The surface covered by the binder was almost entirely helical, running from a glutamine-rich stretch, past a series of methionines, to a group of leucines and other nonpolar residues beside a short loop segment. It belonged to an Skp family chaperone for outer membrane proteins from Negativicoccus succinicivorans. All structures and outcomes described here came from a prediction model, not from measurement, and real binding may differ.

Target sequence: MFKTSMMTAVLAAGTVLSACAAGTGVLNVDMALQASPKYQPMVQQMQKVEQQYAPQLKAMEADLNQMKTQQEQQQAMQGKYKALIQSYMQDREKATAALQKDLNKATQEVLRDQKLDIILAQPVQIAAKAKDEKVVDVTPEVAAKLKK

Starting design, a minibinder of 68 residues: SKEKLEAAISKLLSDLKSGKAKTAEERAALLREALSQVSPEDRDLVKMMYFVHNPFLGIADDFFFYSN

Modelled complex:
Amino acid sequence: MFKTSMMTAVLAAGTVLSACAAGTGVLNVDMALQASPKYQPMVQQMQKVEQQYAPQLKAMEADLNQMKTQQEQQQAMQGKYKALIQSYMQDREKATAALQKDLNKATQEVLRDQKLDIILAQPVQIAAKAKDEKVVDVTPEVAAKLKK
Amino acid sequence: SKEKLEAAISKLLSDLKSGKAKTAEERAALLREALSQVSPEDRDLVKMMYFVHNPFLGIADDFFFYSN
Repeated sequence: MFKTSMMTAVLAAGTVLSACAAGTGVLNVDMALQASPKYQPMVQQMQKVEQQYAPQLKAMEADLNQMKTQQEQQQAMQGKYKALIQSYMQDREKATAALQKDLNKATQEVLRDQKLDIILAQPVQIAAKAKDEKVVDVTPEVAAKLKK
Repeated sequence: SKEKLEAAISKLLSDLKSGKAKTAEERAALLREALSQVSPEDRDLVKMMYFVHNPFLGIADDFFFYSN
């Protein structure tokens, strides 16, 4: 289990000593990821995973849709479909793991470099903020780190 | 409890099917709320139900899913 580096919740700010006001970054994850040379191989691998599992997932969905109760579906997921779904989820995780690690590292570096308290993944709706509160679009900076 | 598990899954699936969570982050927030209501041994089932019943599942969803 790795540290959560992108959260929708505001983290408690530590005492960050900076000449800058504490700030919030906003990140378009999809845009940033596309800058990585690993992005297209990841997309291709994910397409392969989807194709590998598509017939079995379709058959499973048809079977689950015929069940009368959510409890029956839960039992099937914990029983006859458990291995299928766990394998599918594991293959998706394997396909994205390198970029997830790179993204986590890049966002932590930008958080430090820009002296931000938190980076929120887009889309972000801000209901209110103090007039002097800093909100920075960090997508270009994260993308630049992922290009390496 | 079984009652909390069933309520969490029902709410999660209803919210997903309604389409109110239009982005991967919004869908991940629904998943996080459901996971917060169940015991650790039930979290895998909730995740499996999320993956199977998420009509909008895409690559972006994975980047918010495994970080929880």

Each candidate was made by mutating the running best, which at first was the starting design, and was then compared with it.

## Candidate 1: E6T/L13N

In the presence of E6T/L13N, predicted binding was greatly diminished. In the binder's first helix, Glu6 had made a backbone hydrogen bond to target Gln70, which Leu13 only grazed. The mutant could not be placed reliably on the target, so its contacts were unknown and neither mutation could be singled out.

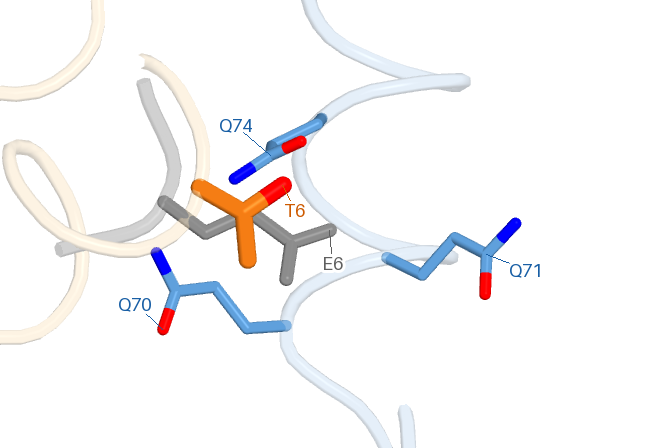
E6T near target Gln70, Gln71 and Gln74, with the old side chain in gray, the new one in orange and target residues in blue. Only one of the repeated predictions is pictured each time, with dashes for its possible hydrogen bonds; the discussion ignores those that don't recur across predictions.

## Candidate 2: E25L/R32P

Modeling suggested that, upon E25L/R32P, the binder lost much of its affinity. In its second helix, Glu25 had brushed target Ala121, Gln122 and Pro123, while Arg32 had no consistent partner. No trustworthy complex emerged. Such sparse contacts did not explain the loss, although proline, which lacks the amide hydrogen needed for helical hydrogen bonding, may have disrupted the fold.

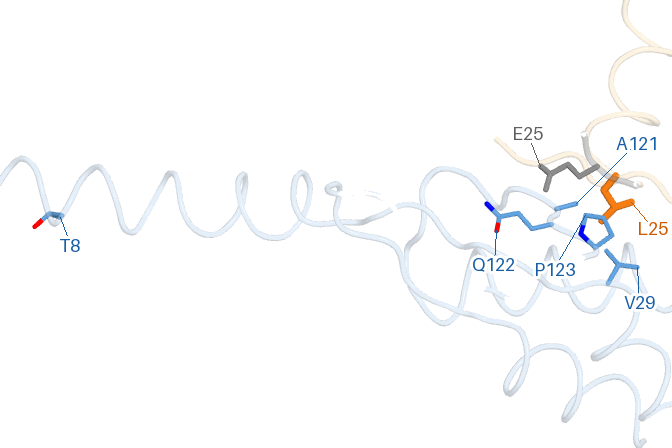
E25L with target Val29, Ala121, Gln122 and Pro123.

## Candidate 3: L45S/F64R

Swapping in L45S/F64R gave a far weaker predicted binder. Binder Leu45 had rested against target Gln74 and Gln78, and binder Phe64 against target Val29 and Ala121. The new binding arrangement was uncertain. Either mutation could have been responsible, since serine offers little packing surface and arginine brings a charge to nonpolar partners.

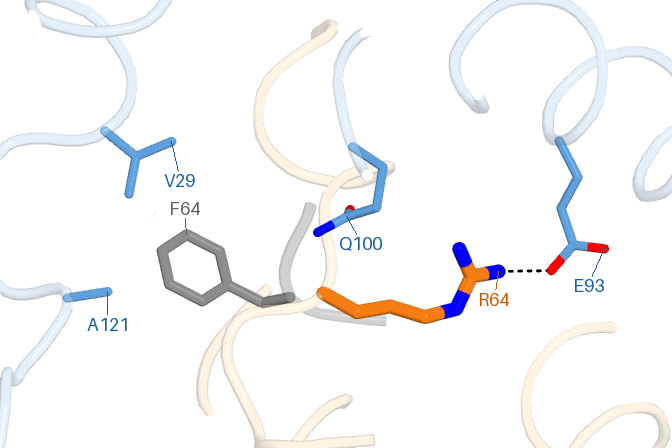
F64R with target Val29, Glu93, Gln100 and Ala121.

## Candidate 4: R32K/F63Q

With R32K/F63Q, modeled binding fell sharply, and the binder found no dependable position. Its Phe63 had nestled among target Leu33, Met42, Thr96, Leu99 and Gln100, a largely nonpolar site suited to an aromatic ring. Because R32K conserved the charge of a residue without lasting target contacts, losing the ring seemed the likelier cause, though it was not tested alone.

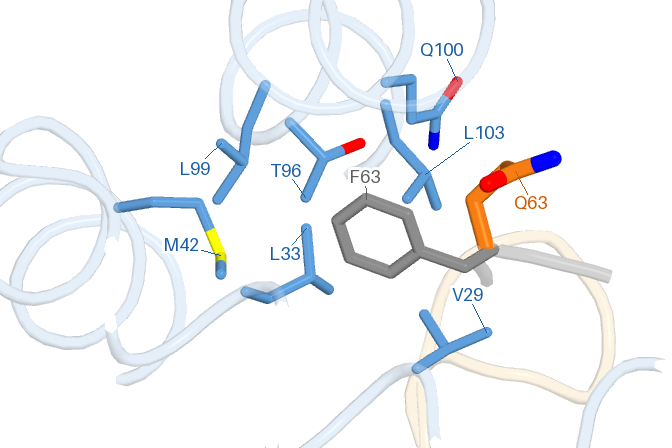
F63Q among target Leu33, Met42, Thr96, Leu99 and Gln100.

## Candidate 5: E6I/L45I

Modeling suggested that E6I/L45I cost the binder affinity. Its Ile6 lay against target Gln71 and lacked the earlier backbone hydrogen bond to Gln70. Binder Ile45 kept target Gln78 but no longer packed against Gln74, and binder His53 lost its hydrogen bond to target Gln73. Together, the mutations may have loosened the fit along the glutamine-rich stretch.

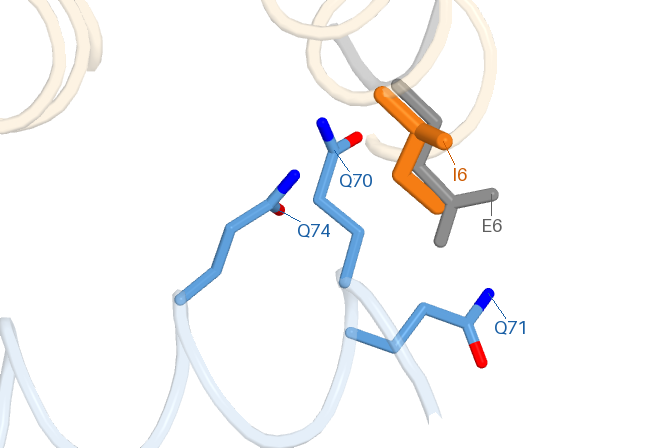
E6I beside target Gln70, Gln71 and Gln74.

## Candidate 6: L57Q/F63S

With L57Q/F63S swapped in, the binder ended up far weaker in the prediction. Its Leu57 had leaned on target Arg92, and its Phe63 had occupied the site around target Leu33 and Leu99. No reliable pose remained. This second polar replacement of Phe63 again suggested a need for nonpolar bulk there, although L57Q may have contributed.

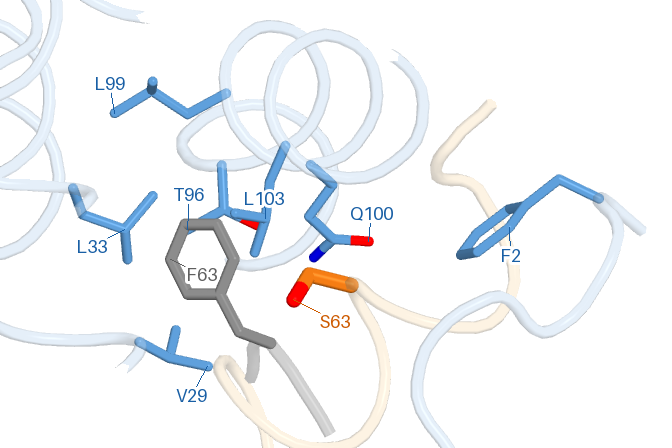
F63S, overlaid on the earlier design's pose, with target Leu33, Thr96, Leu99 and Gln100.

## Candidate 7: D44E

In the presence of D44E, predicted binding was enhanced. In the binder's third helix, Asp44 had made no persistent contact, whereas Glu44 lightly touched target Gln86 and Met89. Glutamate carries the same charge on a chain one methylene longer, so the gain plausibly came from reach. This candidate became the running best.

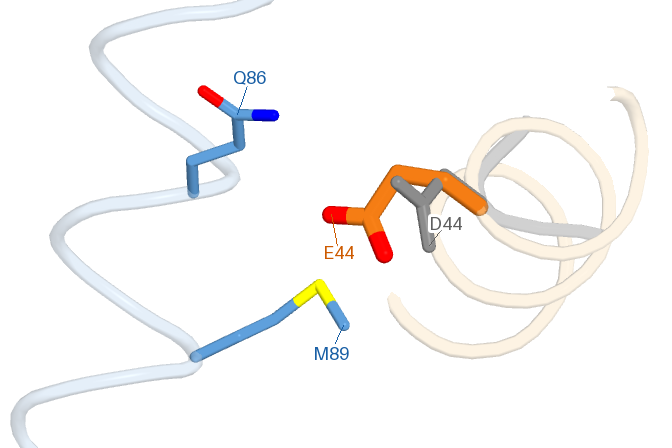
D44E beside target Gln86 and Met89.

## Candidate 8: H53F/F56R

Modeling suggested that, upon H53F/F56R, the binder gained affinity. Its His53 had hydrogen bonded to target Gln73, while Phe53 packed against both that glutamine and target Leu64. The added nonpolar contact may have outweighed losing that bond and another between binder Ser10 and target Gln70. Binder position 56 had no stable target contact before or after, though an indirect effect remained possible. Both mutations were carried forward with D44E.

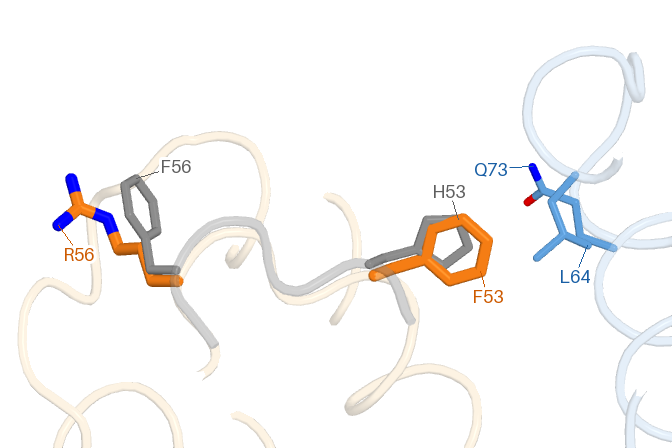
H53F/F56R with target Leu64 and Gln73.

## Candidate 9: E6R

Swapping in E6R left predicted binding about level with the running best, and the mutation was not kept. Binder Glu6 had by now formed hydrogen bonds to target Gln70, Gln71 and Gln74, all of which Arg6 merely skimmed. Those bonds apparently added little net stability, as often happens when water can satisfy the same polar groups.

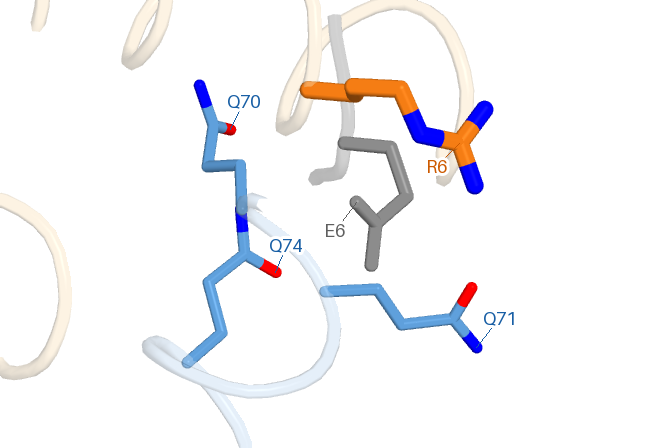
E6R beside target Gln70, Gln71 and Gln74.

## Candidate 10: M49Q/F53Y

With M49Q/F53Y present, computed binding was greatly diminished, and the complex could not be modeled with confidence. Binder Met49 had packed against target Gln74 and Met77, and binder Phe53 against target Leu64 and Gln73. Each mutation added a polar group, an amide or a hydroxyl, that may have been costly to bury there.

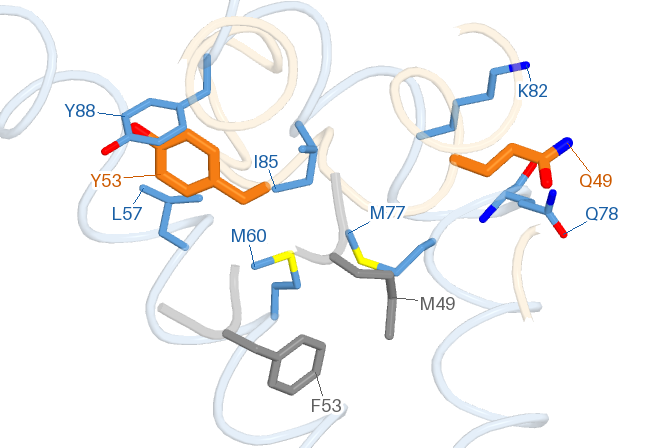
M49Q/F53Y, overlaid on the earlier design's pose, with target Met60, Met77, Gln78 and Ile85.

## Candidate 11: I9T/L57A

Modeling indicated a large loss of affinity upon I9T/L57A. Binder Ile9 had lain across target Gln70 and Gln74, whereas Thr9 hydrogen bonded to Gln74. Binder Ala57 lost the leucine's contact with target Arg92, and binder Glu6 lost its bonds to target Gln70. Shrinking both side chains probably sacrificed more packing than was recovered elsewhere, where binder Met48 met target Met89 and binder Phe53 met target Met77.

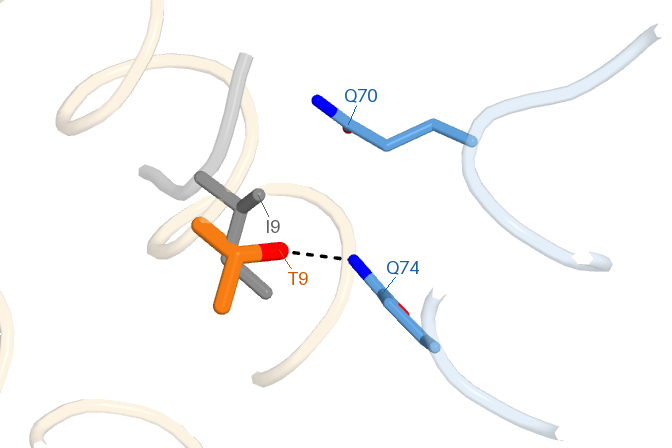
I9T beside target Gln70 and Gln74.

## Candidate 12: I59L/D62N

With I59L/D62N swapped in, the design was expected to bind much like the running best, which stayed in place. Binder Leu59 kept target Met42 and Met46 while trading Val43 for Tyr39. Binder Asn62 replaced the aspartate's salt bridge to target Arg92 with a hydrogen bond and still packed against it. The charge therefore seemed dispensable in this pairing, although new contacts, including binder Leu57 against target Tyr88, may have compensated.

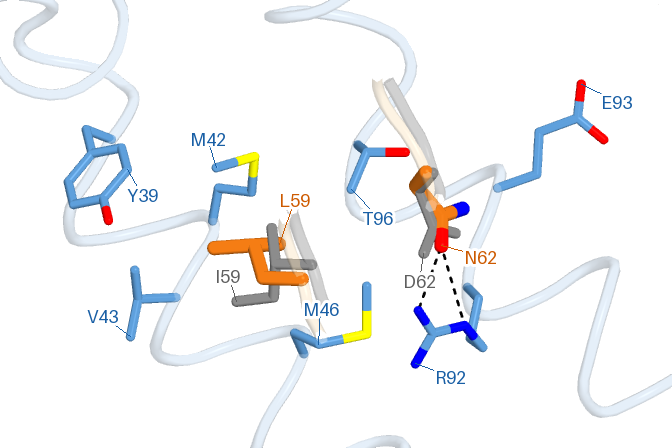
I59L/D62N with target Tyr39, Met42, Val43, Met46 and Arg92.

## Candidate 13: F51D/G58Q

In the presence of F51D/G58Q, predicted binding dropped steeply. Binder Phe51 had covered target Met89 and Arg92, but Asp51 kept only Met89. The backbone hydrogen bond from binder Gly58 to target Arg92 vanished, and Gln58 just reached target Asp30. The binder shifted, bringing its Arg56 close to the like-charged target Arg92. A charge at a packing position, or the loss of glycine's flexibility in the loop, could have driven the change.

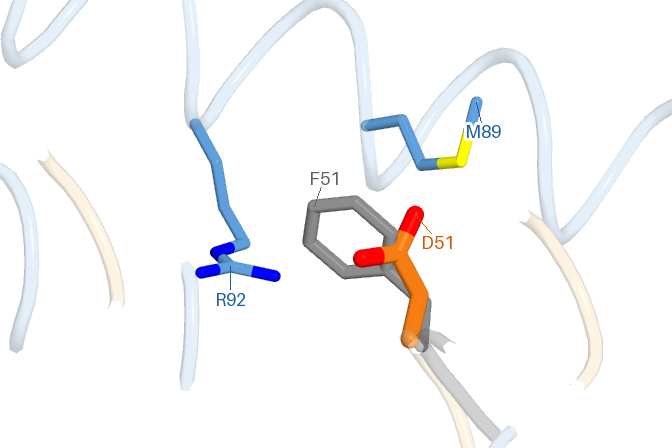
F51D beside target Met89 and Arg92.

## Candidate 14: V52G

Modeling suggested that, upon V52G, the binder roughly retained its affinity. Its Val52 had packed against target Met60, Met77 and Ile85, which Gly52 scarcely reached. Elsewhere, binder Leu57 gained contact with target Tyr88, and binder Tyr66 lost contact with target Glu93. These changes did not readily explain why removing the side chain was tolerated. The running best kept its valine.

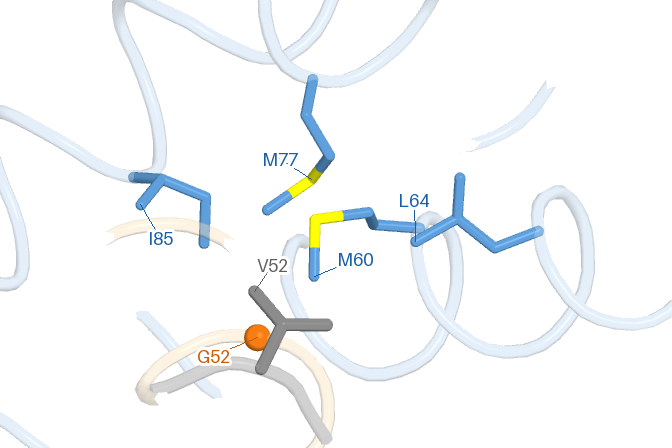
V52G among target Met60, Leu64, Met77 and Ile85.

## Candidate 15: E26W/F51V

Swapping in E26W/F51V produced a stronger predicted binder, which became the running best. Binder Val51 packed against target Tyr88 and Met89, where the phenylalanine had met Met89 and Arg92. A compact nonpolar side chain may have fitted that spot better. Neither Glu26 nor Trp26 of the binder engaged the target steadily, but without a single mutant the gain could not be assigned to valine alone.

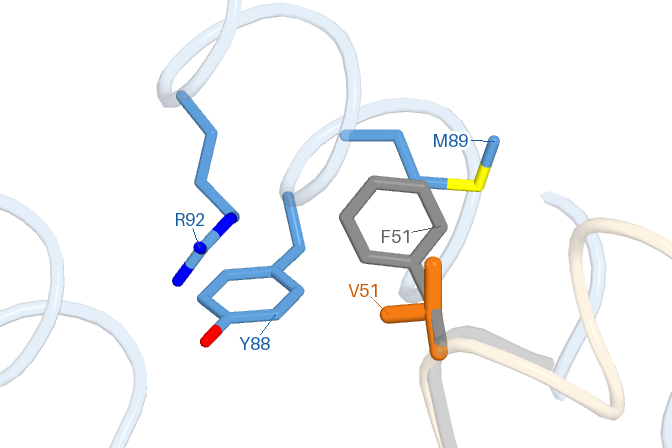
F51V beside target Tyr88, Met89 and Arg92.

## Candidate 16: L45E

With L45E present, modeled binding was greatly diminished. Binder Leu45 had packed against target Gln74 and Gln78, whereas Glu45 made only glancing contact. The binder moved, losing hydrogen bonds from its Glu6 to target Gln70 and Gln74 and from its Glu44 to target Gln86. Glutamines offer methylene groups as well as polar tips, and these two apparently favored the shape and nonpolar surface of leucine, consistent with the candidates containing L45S and L45I.

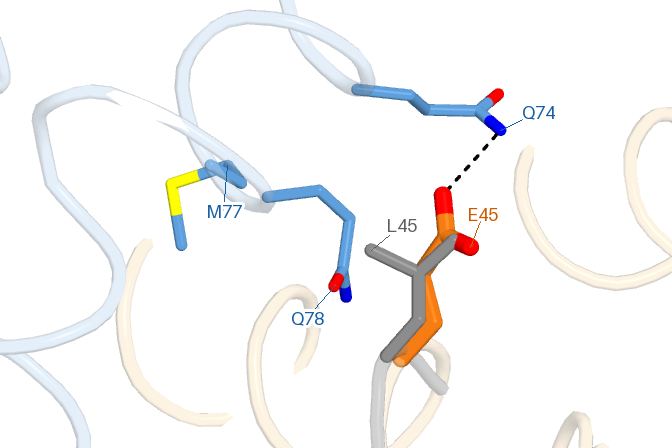
L45E beside target Gln74, Met77 and Gln78.

## Candidate 17: L13F/M48Q

Modeling suggested that, upon L13F/M48Q, the binder lost a great deal of affinity. Its Met48 had spanned target Met77, Lys82 and Ile85, but Gln48 kept only Ile85. Binder Phe13 lost the leucine's faint contact with target Gln70, and binder Glu6 lost its hydrogen bonds to the target. Glutamine may have been too polar to replace methionine, or the larger ring may have disturbed the binder's first helix.

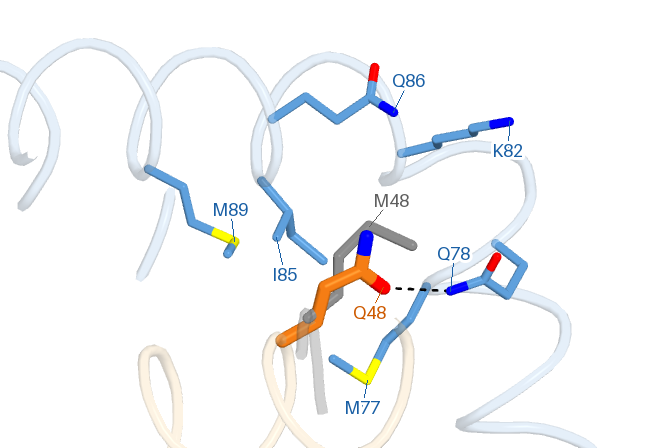
M48Q with target Met77, Lys82, Ile85 and Met89.

## What the predictions favored

The overall best was candidate 15, which carried D44E/H53F/F56R/E26W/F51V and was predicted to bind far better than the starting design, with a confidently modeled interface.

Final sequence: SKEKLEAAISKLLSDLKSGKAKTAEWRAALLREALSQVSPEDRELVKMMYVVFNPRLGIADDFFFYSN

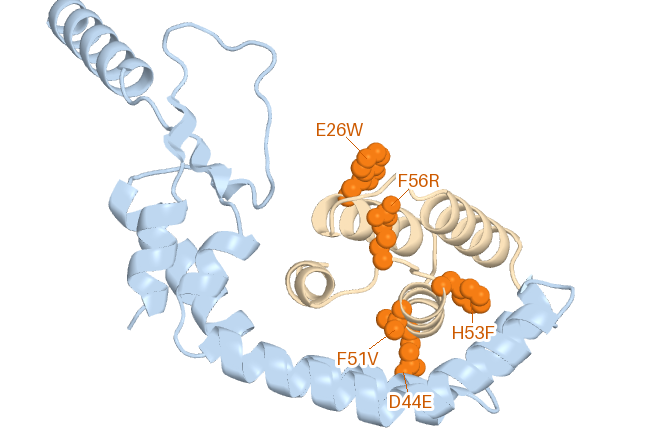
The final complex, with the target in pale blue, the binder in pale orange and side chains that differ from the start as orange spheres.

The predictions favored a nonpolar face on the binder's third helix. The clearest case, supported by a single mutation, was Leu45 against target Gln74 and Gln78. Paired mutations supported binder Met48 and Met49 around target Met77, binder Val51 against target Tyr88 and Met89, and binder Phe53 against target Leu64 and Gln73. At binder position 44, near target Gln86, glutamate was preferred to aspartate.

On either side, paired mutations pointed to keeping binder Ile9 against the target's glutamines, binder Leu57 and Gly58 beside target Arg92, and the binder's aromatic Phe63 and Phe64 on the nonpolar surface around target Val29, Leu33 and Leu99. There was more latitude at binder positions 6, 52, 59 and 62, where E6R, V52G and I59L/D62N left predicted binding about the same.

Overall, the predictions favored preserving well-fitted nonpolar packing over preserving any particular hydrogen bond or salt bridge. They argued against polar or charged replacements at binder positions 45, 48, 49, 51, 63 and 64, against smaller side chains at 9 and 57, and, more tentatively, against proline within a helix.